The target was a DinB superfamily protein.

Target sequence: MAQGQVGFNGMFVSPDDDPRSDTGWVSERDNLVGYLRDYRLTLELKCAGLDAAQLATRSVAPSAMSLLGLVRHLAGVEQYWFRIYFDGQDVPRLFRAEGRTEWDVEPDQAMVDEAWRAWRAEVAFAEEFVTASDLELVGKGGENLRSILIHMIEEYARHMGHADLLRESVDGRVGQ

Starting minibinder sequence: GPSIELDILKYYGYNPAEITLDDVKEEYPEFDDLEDAKEAIDDYLKDLEDEDKPLSYSVKFKDDNTLTILISFF

The two are predicted to dock like this:
Amino acid sequence: MAQGQVGFNGMFVSPDDDPRSDTGWVSERDNLVGYLRDYRLTLELKCAGLDAAQLATRSVAPSAMSLLGLVRHLAGVEQYWFRIYFDGQDVPRLFRAEGRTEWDVEPDQAMVDEAWRAWRAEVAFAEEFVTASDLELVGKGGENLRSILIHMIEEYARHMGHADLLRESVDGRVGQ
Amino acid sequence: GPSIELDILKYYGYNPAEITLDDVKEEYPEFDDLEDAKEAIDDYLKDLEDEDKPLSYSVKFKDDNTLTILISFF
């Protein structure tokens, strides 16, 4: 039986173990950066404590999604918007092998480790880029940095909703 | 060779969609081979990716008569 769904007041971890912020967001920039940081942390929390087989499980049929697939997907999303779209780097998109995508995963610890390395590298790049850039910076497609930060929050929020269902289906754990 | 354009909103989602050769032939009767249809769909989606559209995709044979298509937006 899963530990009570409300044992942490609807949160996935107890307040003492929660690395996410709850104060200090005054400016527009602080709000955008803060919400995005907390969603990035939520991804780590939702995947924590699971082995490679659990992470690779497509646990909400008939969806192709798995928690490992979400890590790979969000690494690609980070890479696309910050490294490719705004910074203009000509690099291969993550996890695009012949006929395979980010959703084609195996219960393989090396793949899990690769996914986290890629995600952390792209998050680190994105954080540096955002810190150094004006919110009005316009990318090659016409969207500015402000709008893409809002999109990133939206992207993570939708996918953390998916992660909620995937995690619950794997081991019964719930919470935001 | 002949080309195919997709309404990619039909394939948005995390459940791979299925398309048969008969489905393709209803709008593109010049295709009579699933392998040729797959190549045309691949070409179309690759062109979108090469134009830096924020998406990933796969097109795979499910069997001799059916493709699966999955498109994810970034």
């Amino acid at each position: 039986m899963a530990q009570g769904q409300v044992g942490f007041n609807g949160m996935f971890v107890s307040p003492d173990d929660d690395p996410r912020s709850d104060t200090g967001w005054v400016s527009e920039r602080d709000n955008l950066v803060g919400y995005l940081r907390d969603y990035r942390l939520t991804l780590e929390l939702k995947c924590a404590g699971l082995d490679a087989a659990q992470l690779a499980t497509r646990s909400v049929a008939p969806s192709a999604m798995s928690l490992l697939g979400l890590v790979r997907h969000l690494a690609g999303v980070e890479q696309y918007w910050f490294r490719i779209y705004f910074d203009g780097q000509d690099v291969p998109r993550l996890f695009r092998a012949e006929g395979r995508t980010e959703w084609d995963v195996e219960p393989d610890q090396a793949m899990v480790d690769e996914a986290w390395r890629a995600w952390r590298a792209e998050v680190a790049f994105a954080e540096e880029f955002v810190t150094a850039s004006d919110l009005e910076l316009v990318g090659k497609g016409g969207e500015n940095l402000r709008s893409i930060l809002i999109h990133m929050i939206e992207e993570y929020a939708r996918h953390m909703g998916h992660a909620d269902l995937l995690r619950e289906s794997v081991d019964g754990r719930v919470g935001q | 060779g002949p080309s195919i354009e997709l309404d990619i909103l039909k394939y948005y989602g995390y459940n791979p969609a299925e398309i048969t050769l008969d489905d393709v032939k209803e709008e593109y009767p010049e295709f009579d081979d699933l392998e040729d249809a797959k190549e045309a769909i691949d070409d179309y989606l690759k062109d979108l990716e090469d134009e830096d559209k924020p998406l990933s995709y796969s097109v795979k044979f499910k069997d001799d008569n059916t493709l699966t298509i999955l498109i994810s937006f970034f």

All structures and binding effects described here were computed, and none was measured.

The first variant, G1S+K60Y, produced a large predicted loss against the starting design. Binder G1 had made no stable contact, whereas K60, in the second strand, had formed a salt bridge with target D104. The model could not place the variant reliably. Losing the charge pair was the likelier cause, though the mutations were not separated.

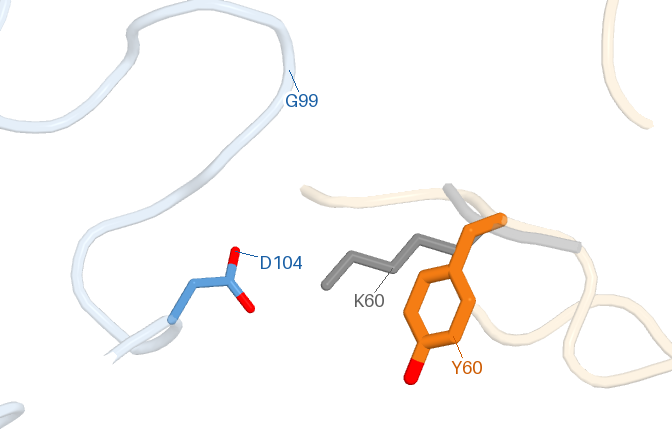
Binder K60Y beside target G99 and D104, with the old side chain in gray, the new one in orange and target residues in blue. Only one of the repeated predictions is pictured each time, with dashes for its possible hydrogen bonds; some don't hold up in repeat predictions, and the text doesn't count them.

With D52V+F74R, the binder was far less likely to bind, by the model, and had no clear docking position. Its loop residue D52 had paired with target K140, and its terminal F74 had rested against target H73, G76, V77 and Y80. Valine removed a charge and arginine put one where a nonpolar ring had fitted, so either could have been responsible.

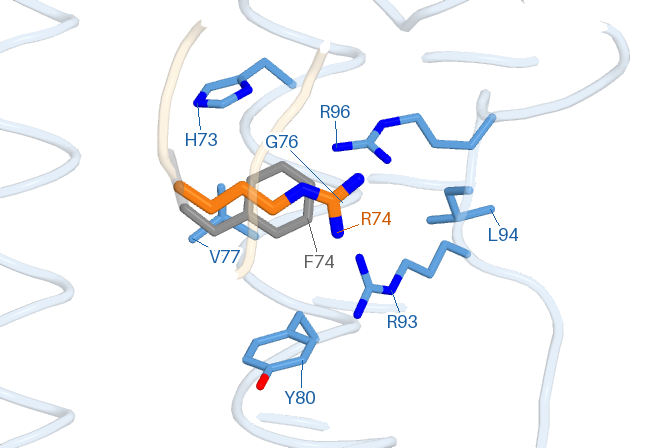
Binder F74R among target H73, G76, V77, Y80 and R93.

S56N+Y57Q, in the second strand, made the modelled interaction much weaker. Binder S56 had hydrogen-bonded to target R96 and E102, while Y57 had only grazed target T101. No dependable complex emerged. Asparagine may have been too long to reproduce the bonds of the serine hydroxyl, although losing the neighbouring ring could also have mattered.

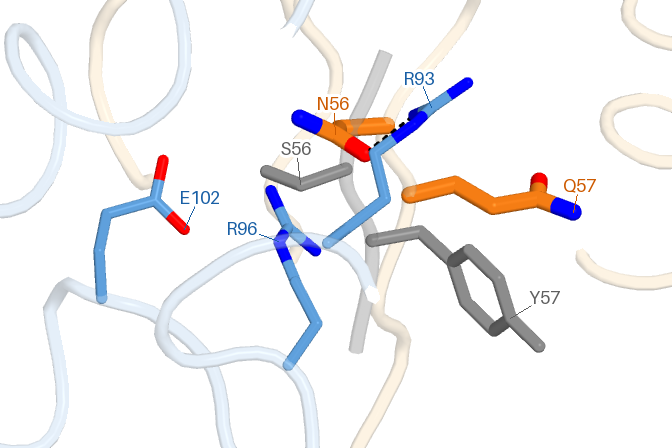
Binder S56N+Y57Q with target R93, R96 and E102.

N15M+F73K was predicted to bind worse than the starting design. Binder loop residue N15 had leaned on target P62, and F73, in the binder's third strand, had only brushed target H73 and E155. The variant's placement was uncertain, and these light contacts did not readily explain why. Possibly the phenylalanine helped support the binder's own fold.

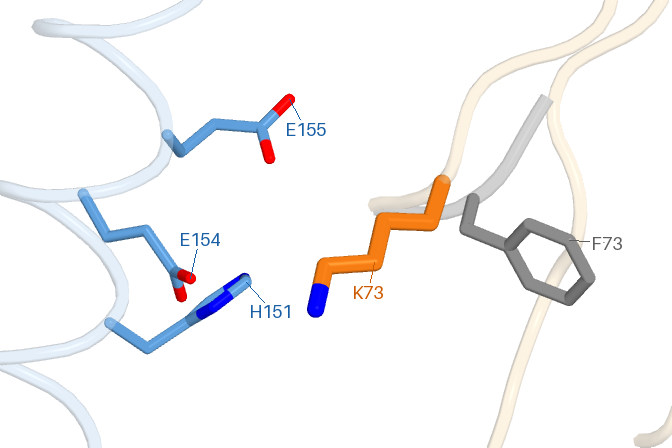
Binder F73K near target H151, E154 and E155.

The modelled interface deteriorated sharply with K53W+F74Q. Binder loop residue K53 had bonded to target R93 through its backbone, whereas F74 had laid its ring against the target helix bearing V77 and Y80. The model found no convincing arrangement for the variant. A polar amide was probably a poor substitute for that ring, though the bulky tryptophan could have contributed.

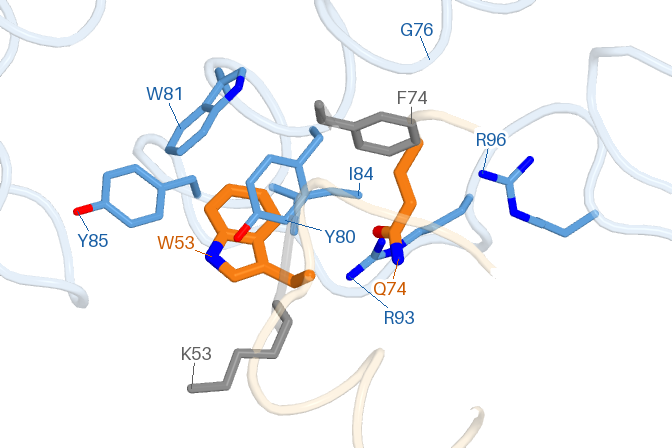
Binder K53W+F74Q, laid onto the earlier design's pose, near target Y80, W81, I84, Y85 and R93.

S56D+L70Q brought a large predicted loss and left the binding geometry unresolved. Aspartate put a negative charge where binder S56 had bonded to target E102, which suggested repulsion. Glutamine also replaced binder L70, a third-strand residue whose nonpolar side chain had suited the ring of target W103.

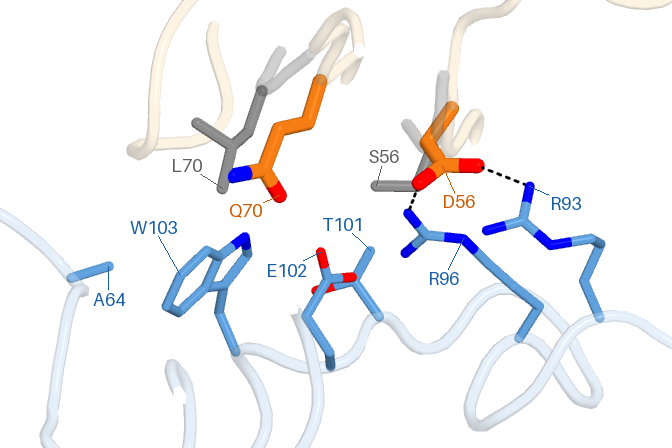
Binder S56D+L70Q with target R96, E102 and W103.

F74Y alone improved the modelled interface and became the current lead. The tyrosine kept the contacts with target H73, V77 and Y80 and the backbone hydrogen bonds to target W81 and H151, while touching target R93 in place of G76. Binder D52 also gained packing and a hydrogen bond with target Y80. The site appeared to welcome a ring with a polar tip, plausibly because an arginine bordered it.

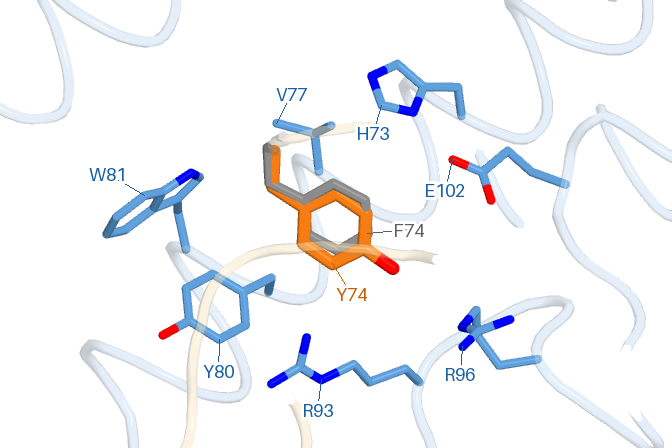
Binder F74Y among target H73, V77, Y80, W81 and R93.

Adding N15V+K53Y gave a predicted gain, and both mutations entered the current lead. Binder V15 still lay against target P62 but lacked the asparagine's hydrogen bond to the backbone of target S63. Binder Y53 kept the backbone bond to target R93, and binder Y14 picked up a backbone bond with target A64 and contact with H159. Valine may have suited the nonpolar proline and settled the loop, but its share of the gain was not isolated.

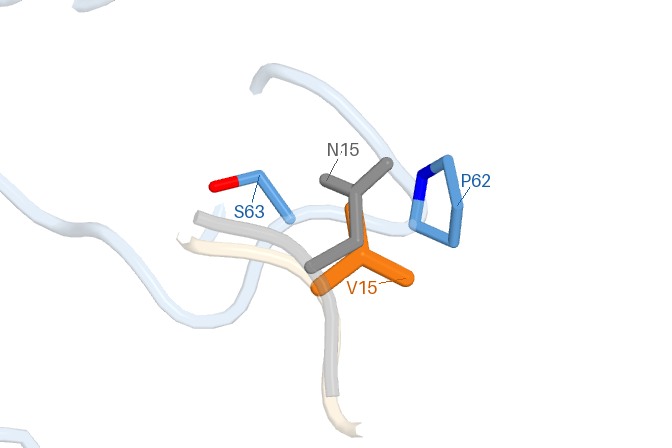
Binder N15V beside target P62 and S63.

P54I+S56D was predicted to bind far worse than the current lead and could not be positioned with confidence. Binder loop residue P54 had nestled against target Y80 and W81, while S56 had touched target R96 and bonded to E102. Repulsion between the new aspartate and that glutamate was again plausible, and removing the proline may also have loosened the loop.

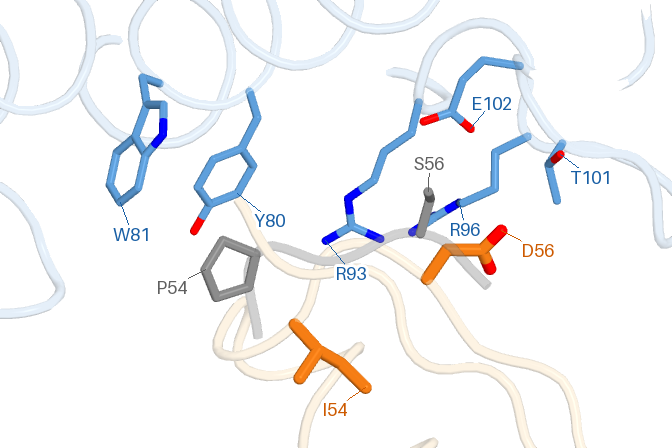
Binder P54I+S56D with target Y80, W81, R96 and E102.

The modelled interaction got weaker with V15N+E51R. The restored asparagine touched target P62 and regained its bond to the S63 backbone, while binder Y14 lost its own backbone bond to target S63. Binder position 51, in the second helix, had no lasting contact with either side chain in place. The result fitted a preference for valine at 15, but the charge reversal at 51 could also have acted at a distance.

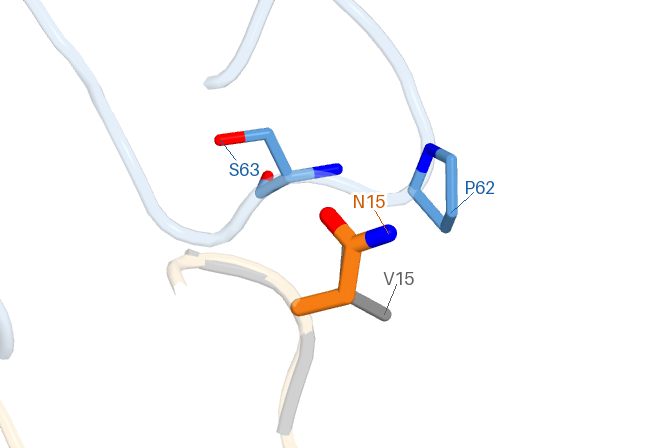
Binder V15N next to target P62 and S63.

Y14G+L70E caused a steep predicted loss. Binder loop residue Y14 had contacted target M65, W103, H159 and H162, with backbone bonds to target S63 and A64; glycine merely skimmed the latter pair. Binder E70 still reached target W103 but offered that ring a charged group. Extra loop flexibility, lost packing and the poorly matched charge could each have played a part.

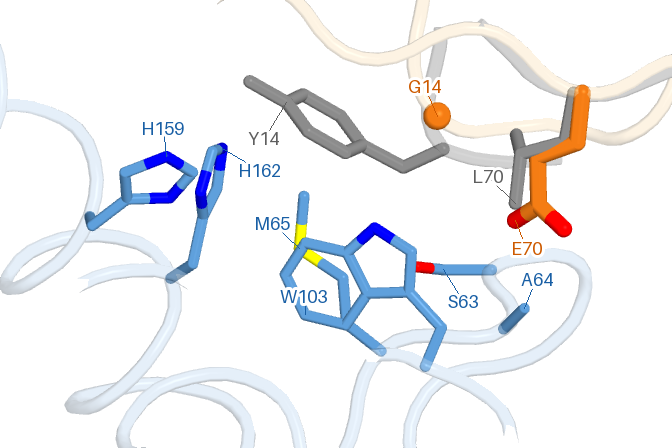
Binder Y14G+L70E among target A64, M65, W103, H159 and H162.

Y12D+E51Q was more likely to bind, by the model, and became the current lead. Binder loop residue Y12 had been in marginal contact with target R158, but neither D12 nor Q51 engaged the target consistently. Binder Y14 also lost its backbone bond to target S63, which therefore seemed dispensable. The contacts did not explain the gain.

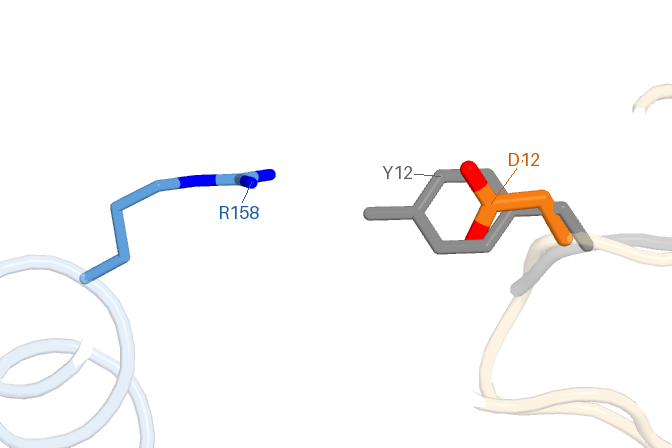
Binder Y12D with target R158.

With V15Y+Y74F, the modelled interface deteriorated. Both new side chains kept their predecessors' contacts, Y15 with target P62 and F74 with target H73, V77, Y80 and R93. Elsewhere, binder E49 lost its salt bridge to target R93, binder D52 a hydrogen bond to target Y80, and binder Y57 its packing against target R96. The hydroxyl at 74 may have helped organize this region, as the earlier single mutation suggested, though the larger residue at 15 was not ruled out.

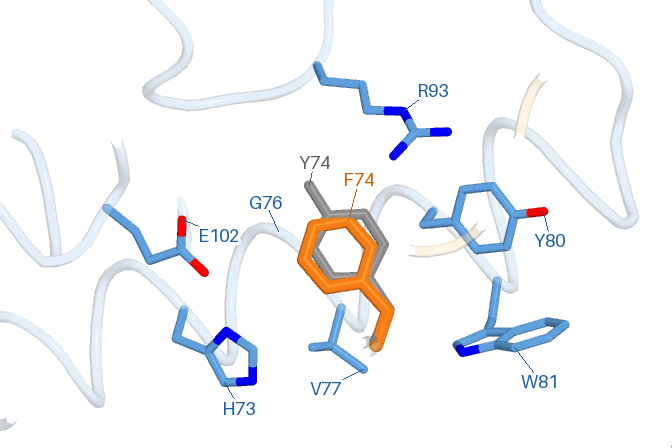
Binder Y74F among target H73, V77, Y80 and R93.

V15L+S56D was much less likely to bind than the current lead, by the model, and did not settle into a reliable position. Leucine added bulk where binder V15 had met target P62, and aspartate replaced the serine that had lain against target R96 and bonded to E102. Every variant carrying S56D had now shown a large predicted loss, each with a different partner mutation. This pointed to a poor fit for an acid beside target E102, although S56D was not tested alone.

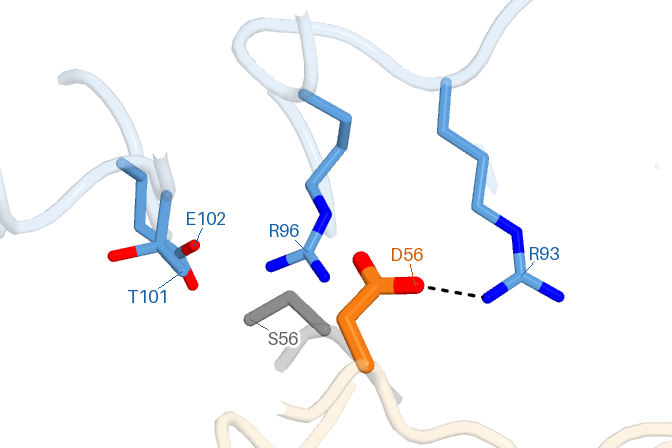
Binder S56D with target R93, R96, T101 and E102.

Y14T+D52Q left predicted binding about the same, so the current lead stayed. Binder T14 kept the backbone bond to target A64 and the contact with M65, and added a hydrogen bond to target S63, but no longer reached target W103, H159 or H162. Binder Q52 retained only its backbone bond to target Y80, giving up the salt bridges to target R93 and K140. Neither original side chain seemed essential, although one mutation might have offset the other.

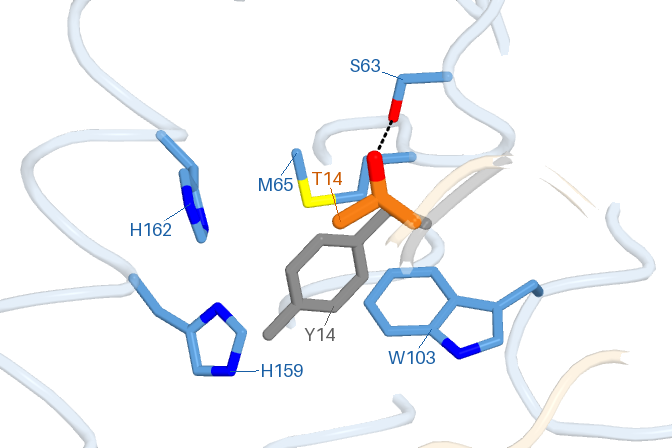
Binder Y14T with target S63, M65, W103, H159 and H162.

Y57I+Y74F made the modelled interaction far weaker. Binder I57 bonded to target R96 through its backbone but lacked the tyrosine's packing there, while F74 stayed against the target helix and lost touch with target R93. Binder E49 also lost its salt bridge to that arginine, and binder S56 and Y14 stopped packing against target R96 and W103, respectively. The tyrosines may together have held the target's arginines in place, since aromatic rings pair well with that flat, charged group.

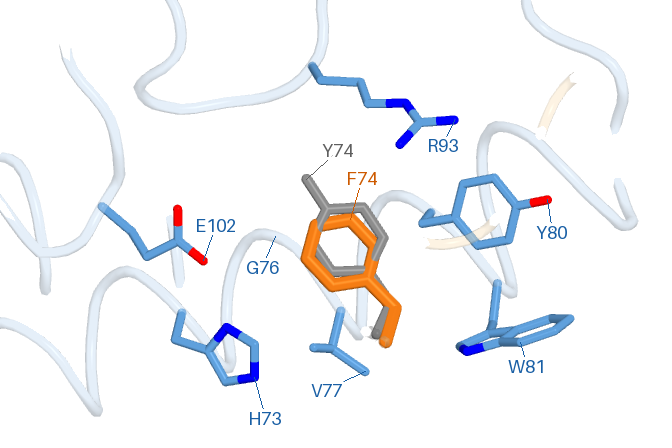
Binder Y74F with target G76, V77, Y80, W81 and R93.

L9E+L55F was predicted to bind better and was carried forward as the current lead. Binder position 9 made no persistent contact before or after, and F55, in the second strand, kept the leucine's backbone bond to target R93. Binder Y74 even lost contact with target H73. Nothing in these contacts accounted for the gain, and neither mutation could be credited alone.

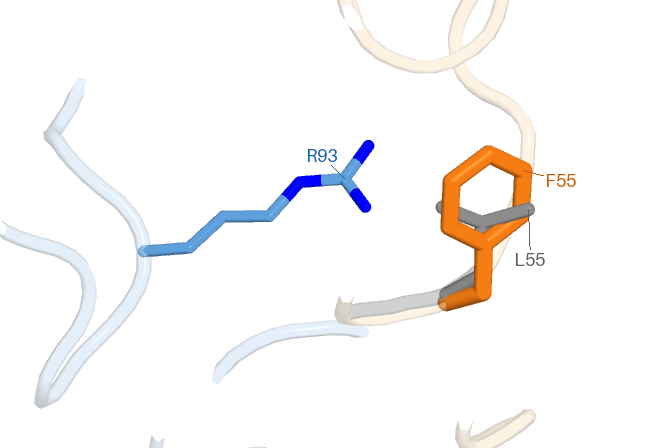
Binder L55F beside target R93.

V15I+P54K resulted in a predicted loss. Binder I15 touched target S63 as well as P62, and binder K54 still lay against target Y80 and W81. Binder Y14 regained its backbone bond to target S63 and binder Y74 its contact with target H73, but binder E49 lost both its backbone bond and its packing with target R93. A flexible lysine may have held the loop less firmly than proline, disturbing the nearby helix, though the isoleucine could also have contributed.

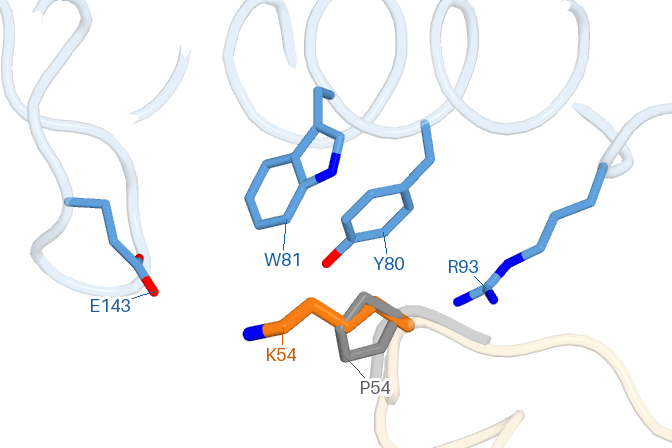
Binder P54K with target Y80, W81, R93 and E143.

The best design overall carried L9E+Y12D+N15V+E51Q+K53Y+L55F+F74Y. It was predicted to bind far better than the starting design, and its interface was modelled with confidence.

Final sequence: GPSIELDIEKYDGYVPAEITLDDVKEEYPEFDDLEDAKEAIDDYLKDLEDQDYPFSYSVKFKDDNTLTILISFY

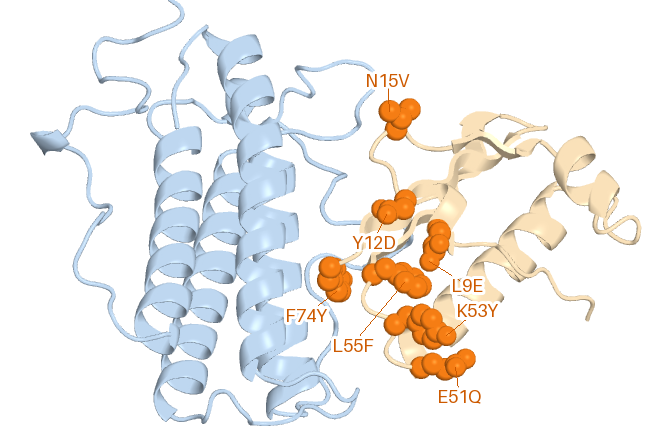
The whole final complex, with the target in pale blue, the binder in pale orange and the side chains that differ from the start as orange spheres.

The predictions favored a binder that covered the target helix around V77, Y80 and W81 while engaging target R93 and R96. The clearest preference was for tyrosine at binder position 74, the only gain traced to a single mutation. Around it, the best design kept binder P54 against the target's aromatic rings, an acidic E49 between the arginines, a small, neutral S56 bonded to target E102, and an aromatic Y57 against target R96. Binder positions 53 and 55 bonded to target R93 through their backbones and accepted tyrosine and phenylalanine, respectively. Elsewhere, the predictions favored a compact valine at binder position 15 against target P62, a nonpolar residue at 70 against target W103, and a positive charge at 60 opposite target D104. Binder Y14 and D52 made broad contacts, yet tolerated joint replacement by threonine and glutamine.

The predictions argued most consistently against aspartate at binder position 56. They also disfavored variants with arginine or glutamine at 74, a polar or charged residue at 70, glycine at 14, or a replacement for P54, Y57 or K60. Each of those mutations came with a partner, so these cautions remained inferences.